# Fitting a nanobody to a DUF4058 family protein

This site on a DUF4058 family protein from a Planctomycetales bacterium posed two chemical problems. A strand offered backbone groups that needed hydrogen-bond partners, while a neighbouring helix mixed aliphatic patches with polar and charged side chains. A binder covering both had to bury the greasy surface without stranding the polar groups.

Target sequence: MSARNPFPGINPFLEGSWPDVHTALIGYIRETLSEGLPPDLVARAKEEVSVNRSTSPPAHYRADVAVNAVWPPVLPELNPHAASSETAVAEPDIIELEHPPSRWIEIRDTSGQLITVIEVLSPTNKQGIGRAIYLQKQQDYLAGGINLVEVDLLRIGLPPFFDADLVHLQPATGTRYLIVATRAIRPWQREVYYCPLRQRLPAVRVPLRATDADAVLDIQPLVDRVYRTGRYWQALHGELPGPALPEADAAWVRQQLASSS

Starting nanobody: QWQLVESGGGLVQAGGSLRLSCTASGFIFSKLLPGWYRQTAGNEREWVAFILSNGYPLYADSVKGRFTISRDNAKNTVYLQMNSLKPEDTAVYYCATIEMSFKDSFSYTRYWGQGTPVTVSS

This is the structural model for those sequences.
């Protein structure tokens, strides 16, 4: 198997390993933006913090459905074994840990003022309560005068729009992904980059301060780097992650895999 | 001291309706993301509906079209109108709210009410 991404754009198998892909992609985006930012702007990766408060905590509760959307809600059965031992094997207590927190990129000036946020969406941001939290976060950024770039490379869930606004998107003629930029000075406008499954990801503009030229973010080389450094050619042996593709797109995926062997 | 107080639960026959209320104190309610979870016996607590500060509602698929969430910021109250109730809607319903902070970076705190039981008889 070649270490080269066999797809001209996003590799849809990467969606099945999103926590690792997301972590690597965040790091690579921060790196490449730092090279192109004005010298008085700094890009940093940030991590979500959440807290639960109750007068009487529930006896059985998952800490955050949003965090859990990265993994299936039902974990595989553990396969603990009791190998032969000189001592009796203790019965473990099984506890559920919180899933890894969400990450994004913040661009700040030297005074620490937040200028632009880049969100790489996780499944958590696109469905359930996590979508409600994310949409509220989106609206709060814009109300605070902060530019937003939303990189949505996932088929699961809904794109980063209210349901009523989905009608304004171009009708899809096949499987596609989205990158969306919103300038704080025009919070009712969306700059939508349509990313068809079968095409290279576009280079996109990243808004900065009103006096700055836009930064340019070309995610395609970063996706190709994730594929290579993560050795994701191993994932191509498995099934394509859900949701299911339309048959024409699934056939195209099979052709790409056959051509690259 | 913050408080979330649910009311409106009870027993209802299938096909009937109930309206739950949750009054929040100790918050700037207009900035909250309030909503509802429910929990059936022996199961994890599941999301039902939430309403954004701008009034935009979101619903779990299992209740979409039957339940309506609303908020009254003047009364610091969130409501859940539950119509066309089914026996599988039987649960303890928990008010919950999310308070967001952008102080150093984005964070949020989820607050829980005590719950109000709802029973839907066949």
């Amino acid at each position: 198997m070649s270490a080269r991404n066999p797809f001209p754009g996003i590799n849809p198998f990467l969606e099945g390993s999103w926590p690792d892909v997301h972590t690597a992609l965040i790091g690579y985006i921060r790196e490449t933006l730092s090279e192109g930012l004005p010298p008085d702007l700094v890009a940093r990766a940030k991590e979500e913090v959440s807290v639960n408060r109750s007068t009487s905590p529930p006896a059985h509760y998952r800490a955050d459905v949003a965090v859990n959307a990265v993994w299936p809600p039902v974990l595989p059965e553990l396969n603990p074994h009791a190998a032969s031992s000189e001592t009796a094997v203790a019965e473990p207590d099984i506890i559920e840990l919180e899933h890894p927190p969400s990450r994004w990129i913040e661009i700040r000036d030297t005074s620490g003022q937040l200028i632009t946020v880049i969100e790489v969406l996780s499944p958590t941001n696109k469905q359930g309560i996590g979508r409600a939290i994310y949409l509220q976060k989106q609206q709060d950024y814009l109300a605070g005068g902060i530019n937003l770039v939303e990189v949505d490379l996932l088929r699961i869930g809904l794109p980063p729009f209210f349901d009523a606004d989905l009608v304004h998107l171009q009708p899809a003629t096949g499987t596609r992904y989205l990158i969306v930029a919103t300038r704080a000075i025009r919070p009712w406008q969306r700059e939508v980059y349509y990313c068809p499954l079968r095409q290279r990801l576009p280079a996109v503009r990243v808004p900065l301060r009103a006096t700055d030229a836009d930064a340019v973010l070309d995610i395609q080389p970063l996706v190709d780097r994730v594929y290579r450094t993560g050795r994701y050619w191993q994932a191509l042996h498995g099934e394509l992650p859900g949701p299911a593709l339309p048959e024409a797109d699934a056939a195209w995926v099979r052709q790409q895999l056959a051509s690259s062997s | 001291q913050w408080q979330l107080v649910e009311s409106g639960g009870g027993l209802v026959q299938a096909g009937g309706s109930l309206r739950l209320s949750c009054t929040a104190s100790g918050f700037i309610f207009s900035k909250l993301l309030p909503g509802w979870y429910r929990q059936t016996a022996g199961n994890e607590r599941e999301w039902v509906a939430f309403i954004l500060s701008n009034g935009y509602p979101l619903y779990a698929d299992s209740v979409k079209g039957r339940f309506t969430i609303s908020r009254d910021n003047a009364k610091n109250t969130v409501y859940l109108q539950m119509n066309s109730l089914k026996p599988e809607d039987t649960a303890v319903y928990y008010c919950a709210t999310i308070e967001m902070s952008f102080k150093d970076s984005f964070s949020y705190t989820r607050y829980w009410g005590q719950g109000t039981p709802v029973t839907v008889s066949s």

All structures and binding changes described here were predicted by computer, and none was measured. Numbering runs sequentially along each chain and follows no antibody scheme.

In the starting model, binder Tyr108, Arg110 and Trp112 paired backbone to backbone with target Val49, Val51 and Arg53. Side chains from all three CDRs covered the target helix from Ile129 to Tyr141, and CDR2 also reached target Phe162 and Asp163. Each mutant was built on the best design so far, the incumbent, and compared with it.

## N54Y, M100Q and S107I

The mutant carrying N54Y, M100Q and S107I scored far below the starting design. Binder Met100 had rested on target Ile133 and Gln136, Ser107 had touched target Val49, and Asn54 had only grazed the surface. No reliable binding geometry emerged, so the damage could not be traced to particular contacts.

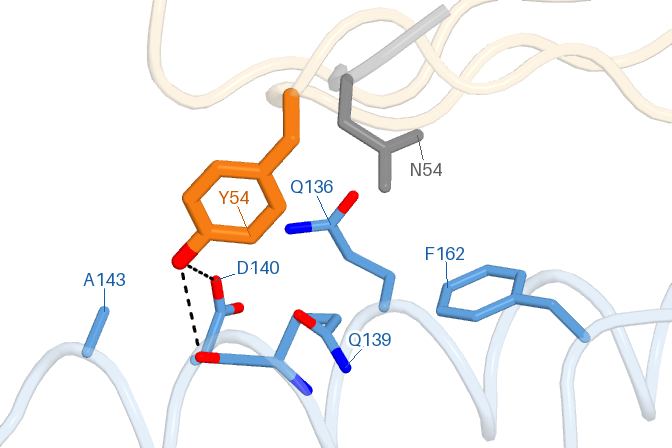
N54Y near target Gln139 and Phe162, with the old side chain in gray, the new one in orange and target residues in blue. The close-ups each come from a single predicted structure, whose polar contacts are dashed; a bond that most other predictions lack is treated as absent in the text.

## S53G and Y56F

With S53G and Y56F, the modelled interface deteriorated sharply. Binder Ser53 had hydrogen-bonded to target Gln136, and binder Tyr56 to target Asp163. Each substitution removed a hydroxyl, which may have loosened CDR2, although the mutant's placement was too uncertain to show this.

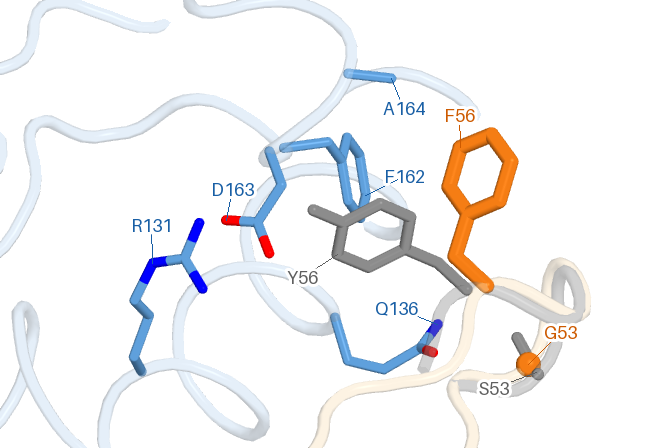
Y56F and S53G with target Gln136, Phe162 and Asp163.

## L33F, N54D and F106W

Together, L33F, N54D and F106W scored far below the incumbent. Binder Trp106 spread across the target helix and hydrogen-bonded to its Asp140, but Phe33 traded target Ile133 for Gln136, and Asp54 found no stable partner. The salt bridge from binder Glu44 to target Arg62 also disappeared. The tryptophan's own effect could not be separated from the rest.

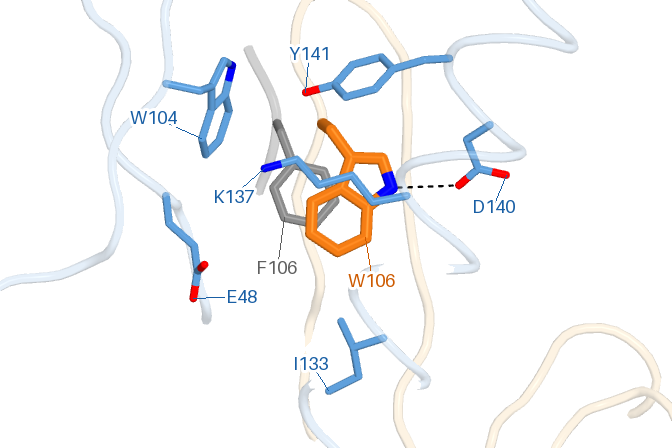
F106W among target Ile133, Lys137, Asp140 and Tyr141.

## L33V, S105L and T109L

The modelled interface deteriorated with L33V, S105L and T109L. The binder's shorter Val33 left target Ala132 and Ile133, touching only Gln136. Leucine at 105 could not supply serine's hydrogen bond to target Glu106, whereas Leu109 kept threonine's partners. The first two substitutions therefore seemed the likelier causes.

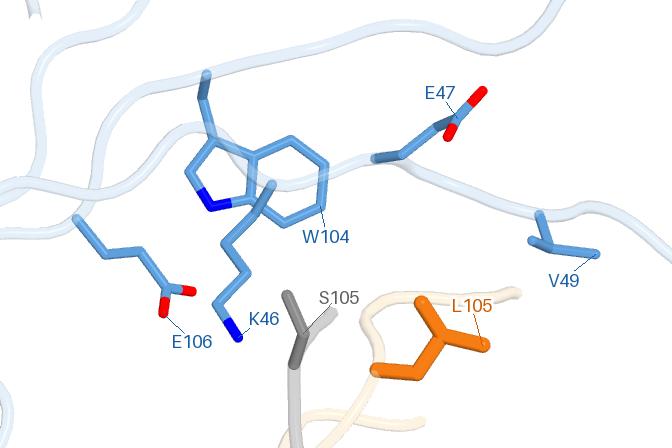
S105L beside target Glu47, Trp104 and Glu106.

## F50W and R110V

Pairing F50W with R110V gave a mutant that scored below the incumbent. Binder Trp50 stayed on target Ile129 and added Ala132. Binder Arg110, however, had paired with the target strand, hydrogen-bonded to target Tyr61 and formed a salt bridge with Asp64, while valine merely brushed the strand. Those losses probably outweighed the extra packing.

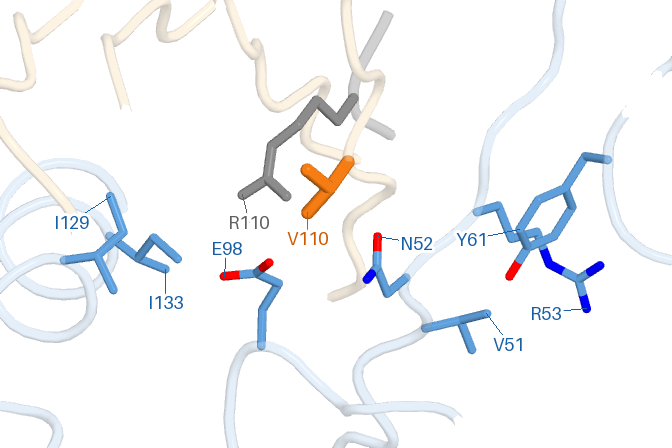
R110V with target Val51, Asn52, Arg53 and Tyr61.

## Y56L and F102S

A large deterioration of the modelled interface followed Y56L and F102S. Binder Leu56 still met target Phe162 but lacked tyrosine's hydrogen bonds to Asp163. Binder Phe102 had covered target Lys137, Asp140 and Tyr141, and serine made no lasting contact. Two separate patches were apparently weakened at once.

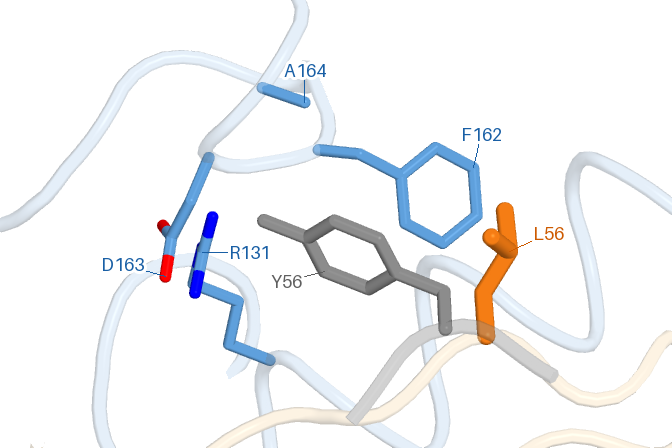
Y56L next to target Phe162 and Asp163.

## I98V and S107K

The I98V and S107K mutant fell far below the incumbent. One carbon smaller than isoleucine, binder Val98 retained target Ile133 but lost Ile129. Lys107 gave up serine's contact with target Val49 and settled nowhere else, suggesting that a long, charged side chain fitted poorly beside the paired strands.

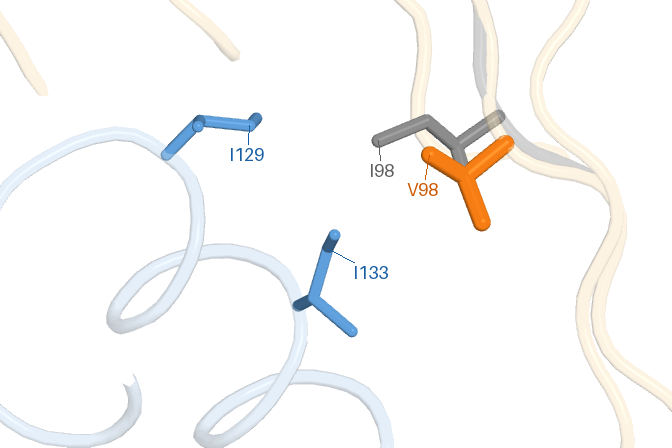
I98V with target Ile129 and Ile133.

## S107F and Y111G

S107F with Y111G made the modelled interface deteriorate severely. Binder Phe107 lay against target Ile133 instead of Val49, Gly111 lost tyrosine's packing against target Arg53, and the nanobody shifted position. Added bulk at 107 or glycine's flexibility within the strand could have unsettled the fit.

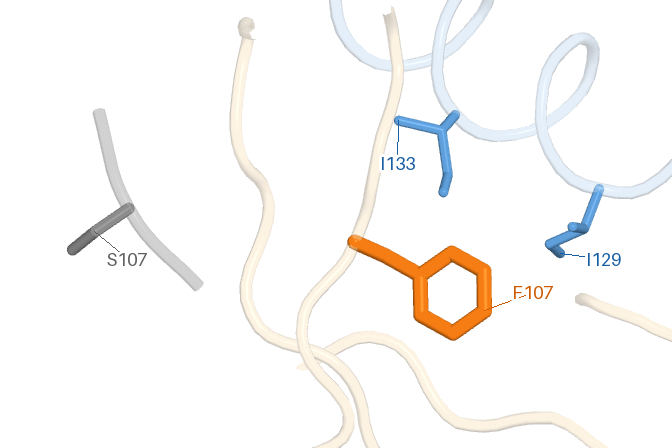
S107F near target Ile129 and Ile133, with the old binder overlaid on the new pose.

## L52F and S107V

Combining L52F and S107V left the mutant far below the incumbent. Binder Leu52 had nestled among target Ala132, Leu135, Gln136 and Phe162, where a rigid ring may not have fitted. Valine also added branching where binder Ser107 had met target Val49. The complex could not be modelled confidently, leaving both explanations open.

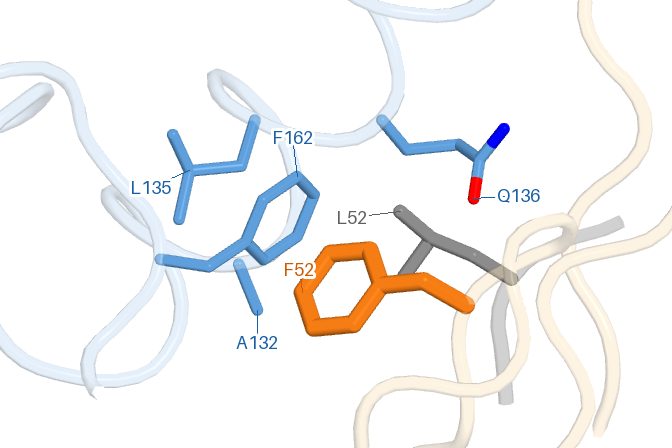
L52F among target Ala132, Leu135, Gln136 and Phe162.

## F102H and F106W

With F102H and F106W, the modelled interface improved, and both substitutions were carried forward. Binder Trp106 kept phenylalanine's contacts with target Trp104 and Lys137 and extended onto Asp140 and Tyr141. It also hydrogen-bonded to that tyrosine and paired its backbone with target Val49. Binder His102 left the helix patch that Phe102 had covered and hydrogen-bonded to target Glu106.

F106W had earlier appeared in a losing mutant that retained Phe102. Histidine may have freed room for the larger indole, but that earlier mutant's other substitutions made this only an inference.

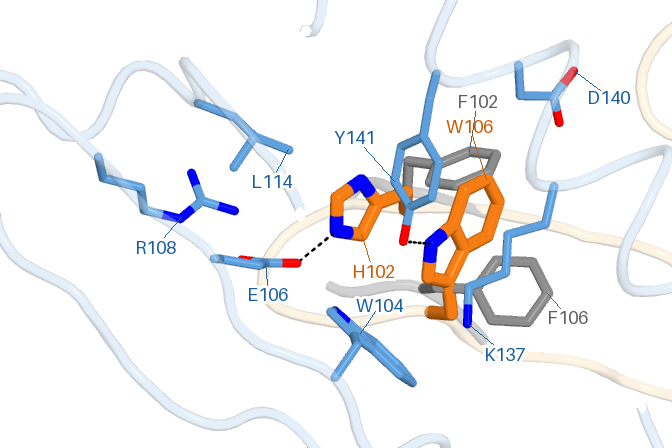
F106W and F102H with target Trp104, Glu106, Lys137, Asp140 and Tyr141.

## L33Y, I98L and D104E

The mutant with L33Y, I98L and D104E scored below the new incumbent. Binder Tyr33 moved from target Ala132 and Ile133 to Gln136, and Leu98 lost target Ile129. Glu104 preserved the binder's charge but not aspartate's salt bridge to target Lys46. Even conservative exchanges seemed to disturb contacts that depended on length and branching.

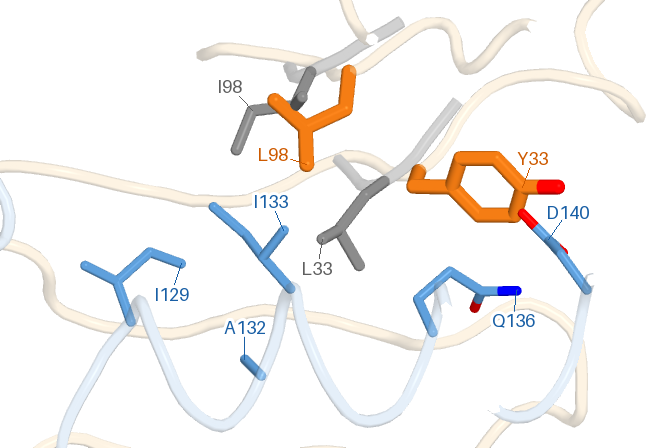
L33Y and I98L along target Ile129, Ala132, Ile133 and Gln136.

## Y56V and Y111Q

Under Y56V and Y111Q, the modelled interface deteriorated. Binder Val56 kept target Phe162 but lost the hydrogen bond to the Asp163 backbone, and Gln111 only skimmed target Arg53, against which tyrosine had packed. Like phenylalanine and leucine at 56, valine lacked a hydroxyl, consistent with that group being useful.

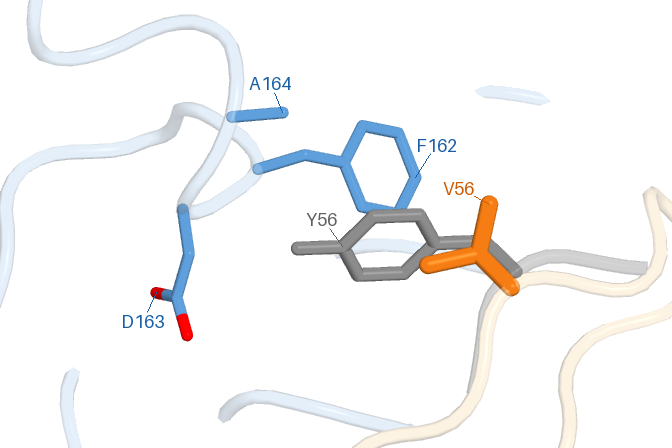
Y56V beside target Phe162, Asp163 and Ala164.

## L33F and M100F

L33F plus M100F scored below the incumbent. Both rings retained their predecessors' partners on the helix, and binder Phe33 added target Gln136, so their own contacts did not explain the result. Nearby, binder Leu52, Leu58 and Ile98 lost target Ala132, Arg131 and Ile129, respectively, perhaps displaced by the added bulk.

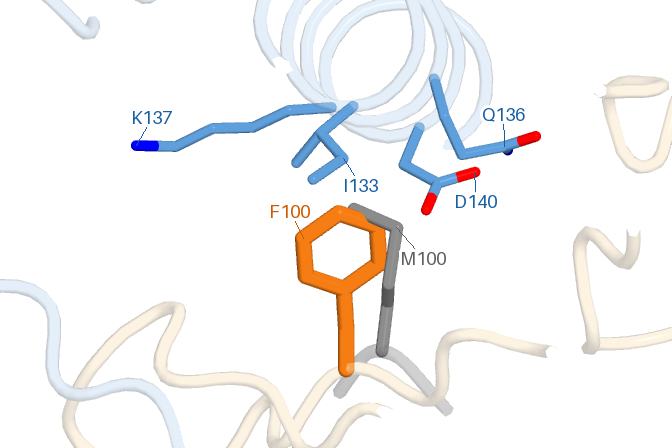
M100F with target Ile133, Gln136 and Lys137.

## H102N, S107G and Y108F

The modelled interface deteriorated greatly with H102N, S107G and Y108F. Binder Asn102 lost histidine's hydrogen bond to target Glu106. Phe108 preserved the strand pairing and added packing against target Ser50 and His99, while Gly107, like the incumbent's serine, scarcely reached target Val49. Glycine may have loosened the loop, but the local contacts did little to explain so large a drop.

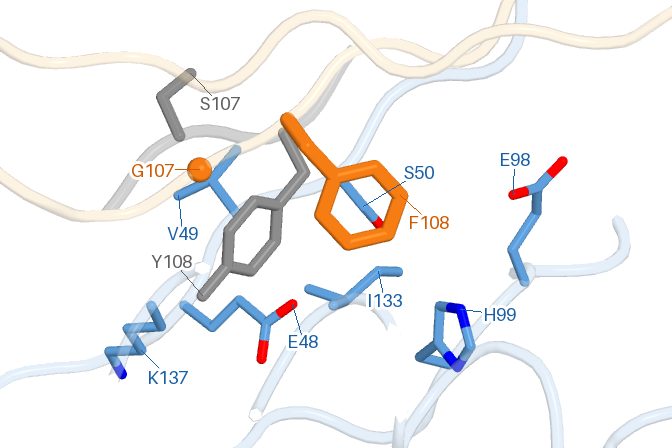
Y108F and S107G near target Glu48, Val49, Ser50, His99 and Ile133.

## L52K, S105I and W106S

Introducing L52K, S105I and W106S put the mutant far below the incumbent. No dependable arrangement of the complex was found. Lysine brought charge to binder Leu52's largely nonpolar niche, isoleucine removed the hydroxyl of a serine that had bonded to the target Glu47 backbone, and Ser106 lacked the indole that had spanned target Trp104 and the helix. Any of these could have been costly.

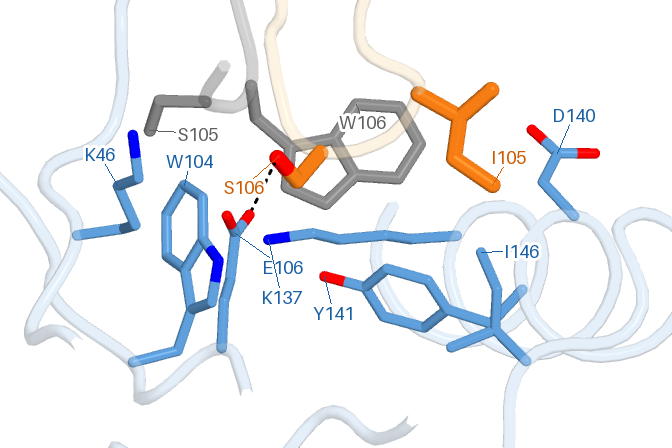
W106S and S105I with target Trp104, Glu106, Lys137 and Tyr141.

## L33M, F50A and T109I

The L33M, F50A and T109I mutant scored above the incumbent and replaced it. Binder Met33 held target Ala132 and Ile133 while adding Gln136. Phenylalanine had reached the same residues in a losing mutant, so methionine's flexibility may have mattered. Binder Ala50 largely withdrew from target Ile129, which binder Trp47 regained. Ile109 kept threonine's contacts with target Val51 and Arg53, using a more hydrophobic side chain well suited to strands. No single substitution could be given the credit.

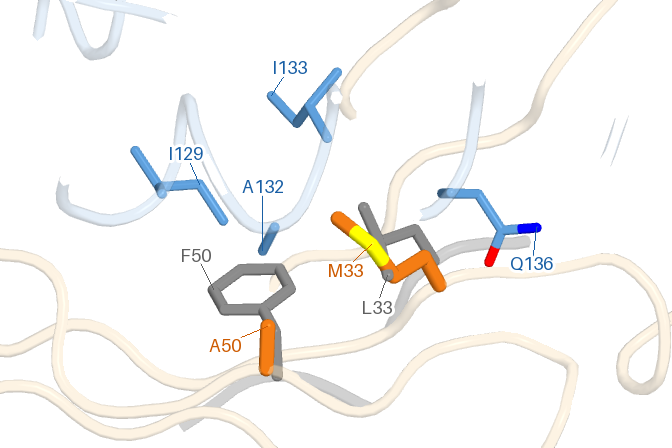
L33M and F50A with target Ile129, Ala132, Ile133 and Gln136.

## The design with L33M, F50A, F102H, F106W and T109I

The best design overall combined these five substitutions. It scored far above the starting nanobody, and its interface was predicted with confidence.

Final sequence: QWQLVESGGGLVQAGGSLRLSCTASGFIFSKLMPGWYRQTAGNEREWVAAILSNGYPLYADSVKGRFTISRDNAKNTVYLQMNSLKPEDTAVYYCATIEMSHKDSWSYIRYWGQGTPVTVSS

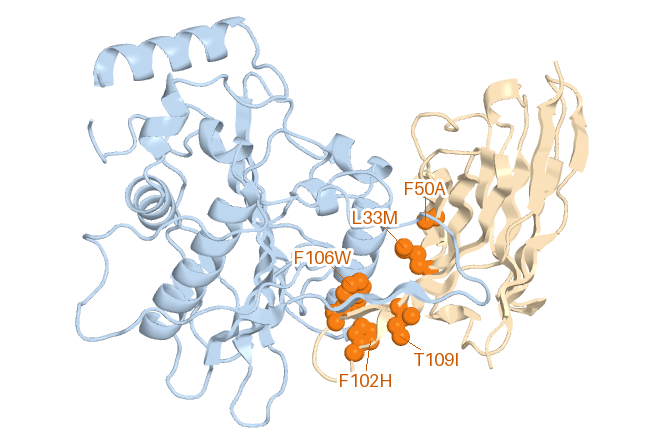
The whole final complex, with the target in pale blue, the binder in pale orange and side chains that differ from the start as orange spheres.

## What the predictions favored

The favored binder paired the backbone of its residues 108, 110 and 112 with target Val49, Val51 and Arg53, supported by packing from binder Ile109 and Tyr111. Against the helix, it placed tryptophan at 106 on target Ile133, Lys137 and Tyr141, with the smaller His102 finally resting on target Asp140. Nonaromatic, hydrophobic side chains at binder positions 33, 52, 98 and 100 covered the target around Ala132 to Gln136, and a small residue sufficed at 50. Binder Ser53, Tyr56 and Ser105 supplied hydrogen bonds to target Gln136, Asp163 and Glu106, respectively.

Because every mutant combined substitutions, the cautions remained patterns rather than isolated effects. In the binder, the predictions disfavored aromatic rings at 33, 52 and 100, charge at 52, loss of the hydroxyls at 53, 56 and 105, and replacement of Ile98, Arg110 or Tyr111. They most consistently favored keeping serine at 107, since every mutant that changed it, to a larger residue or a smaller one, scored far below its incumbent.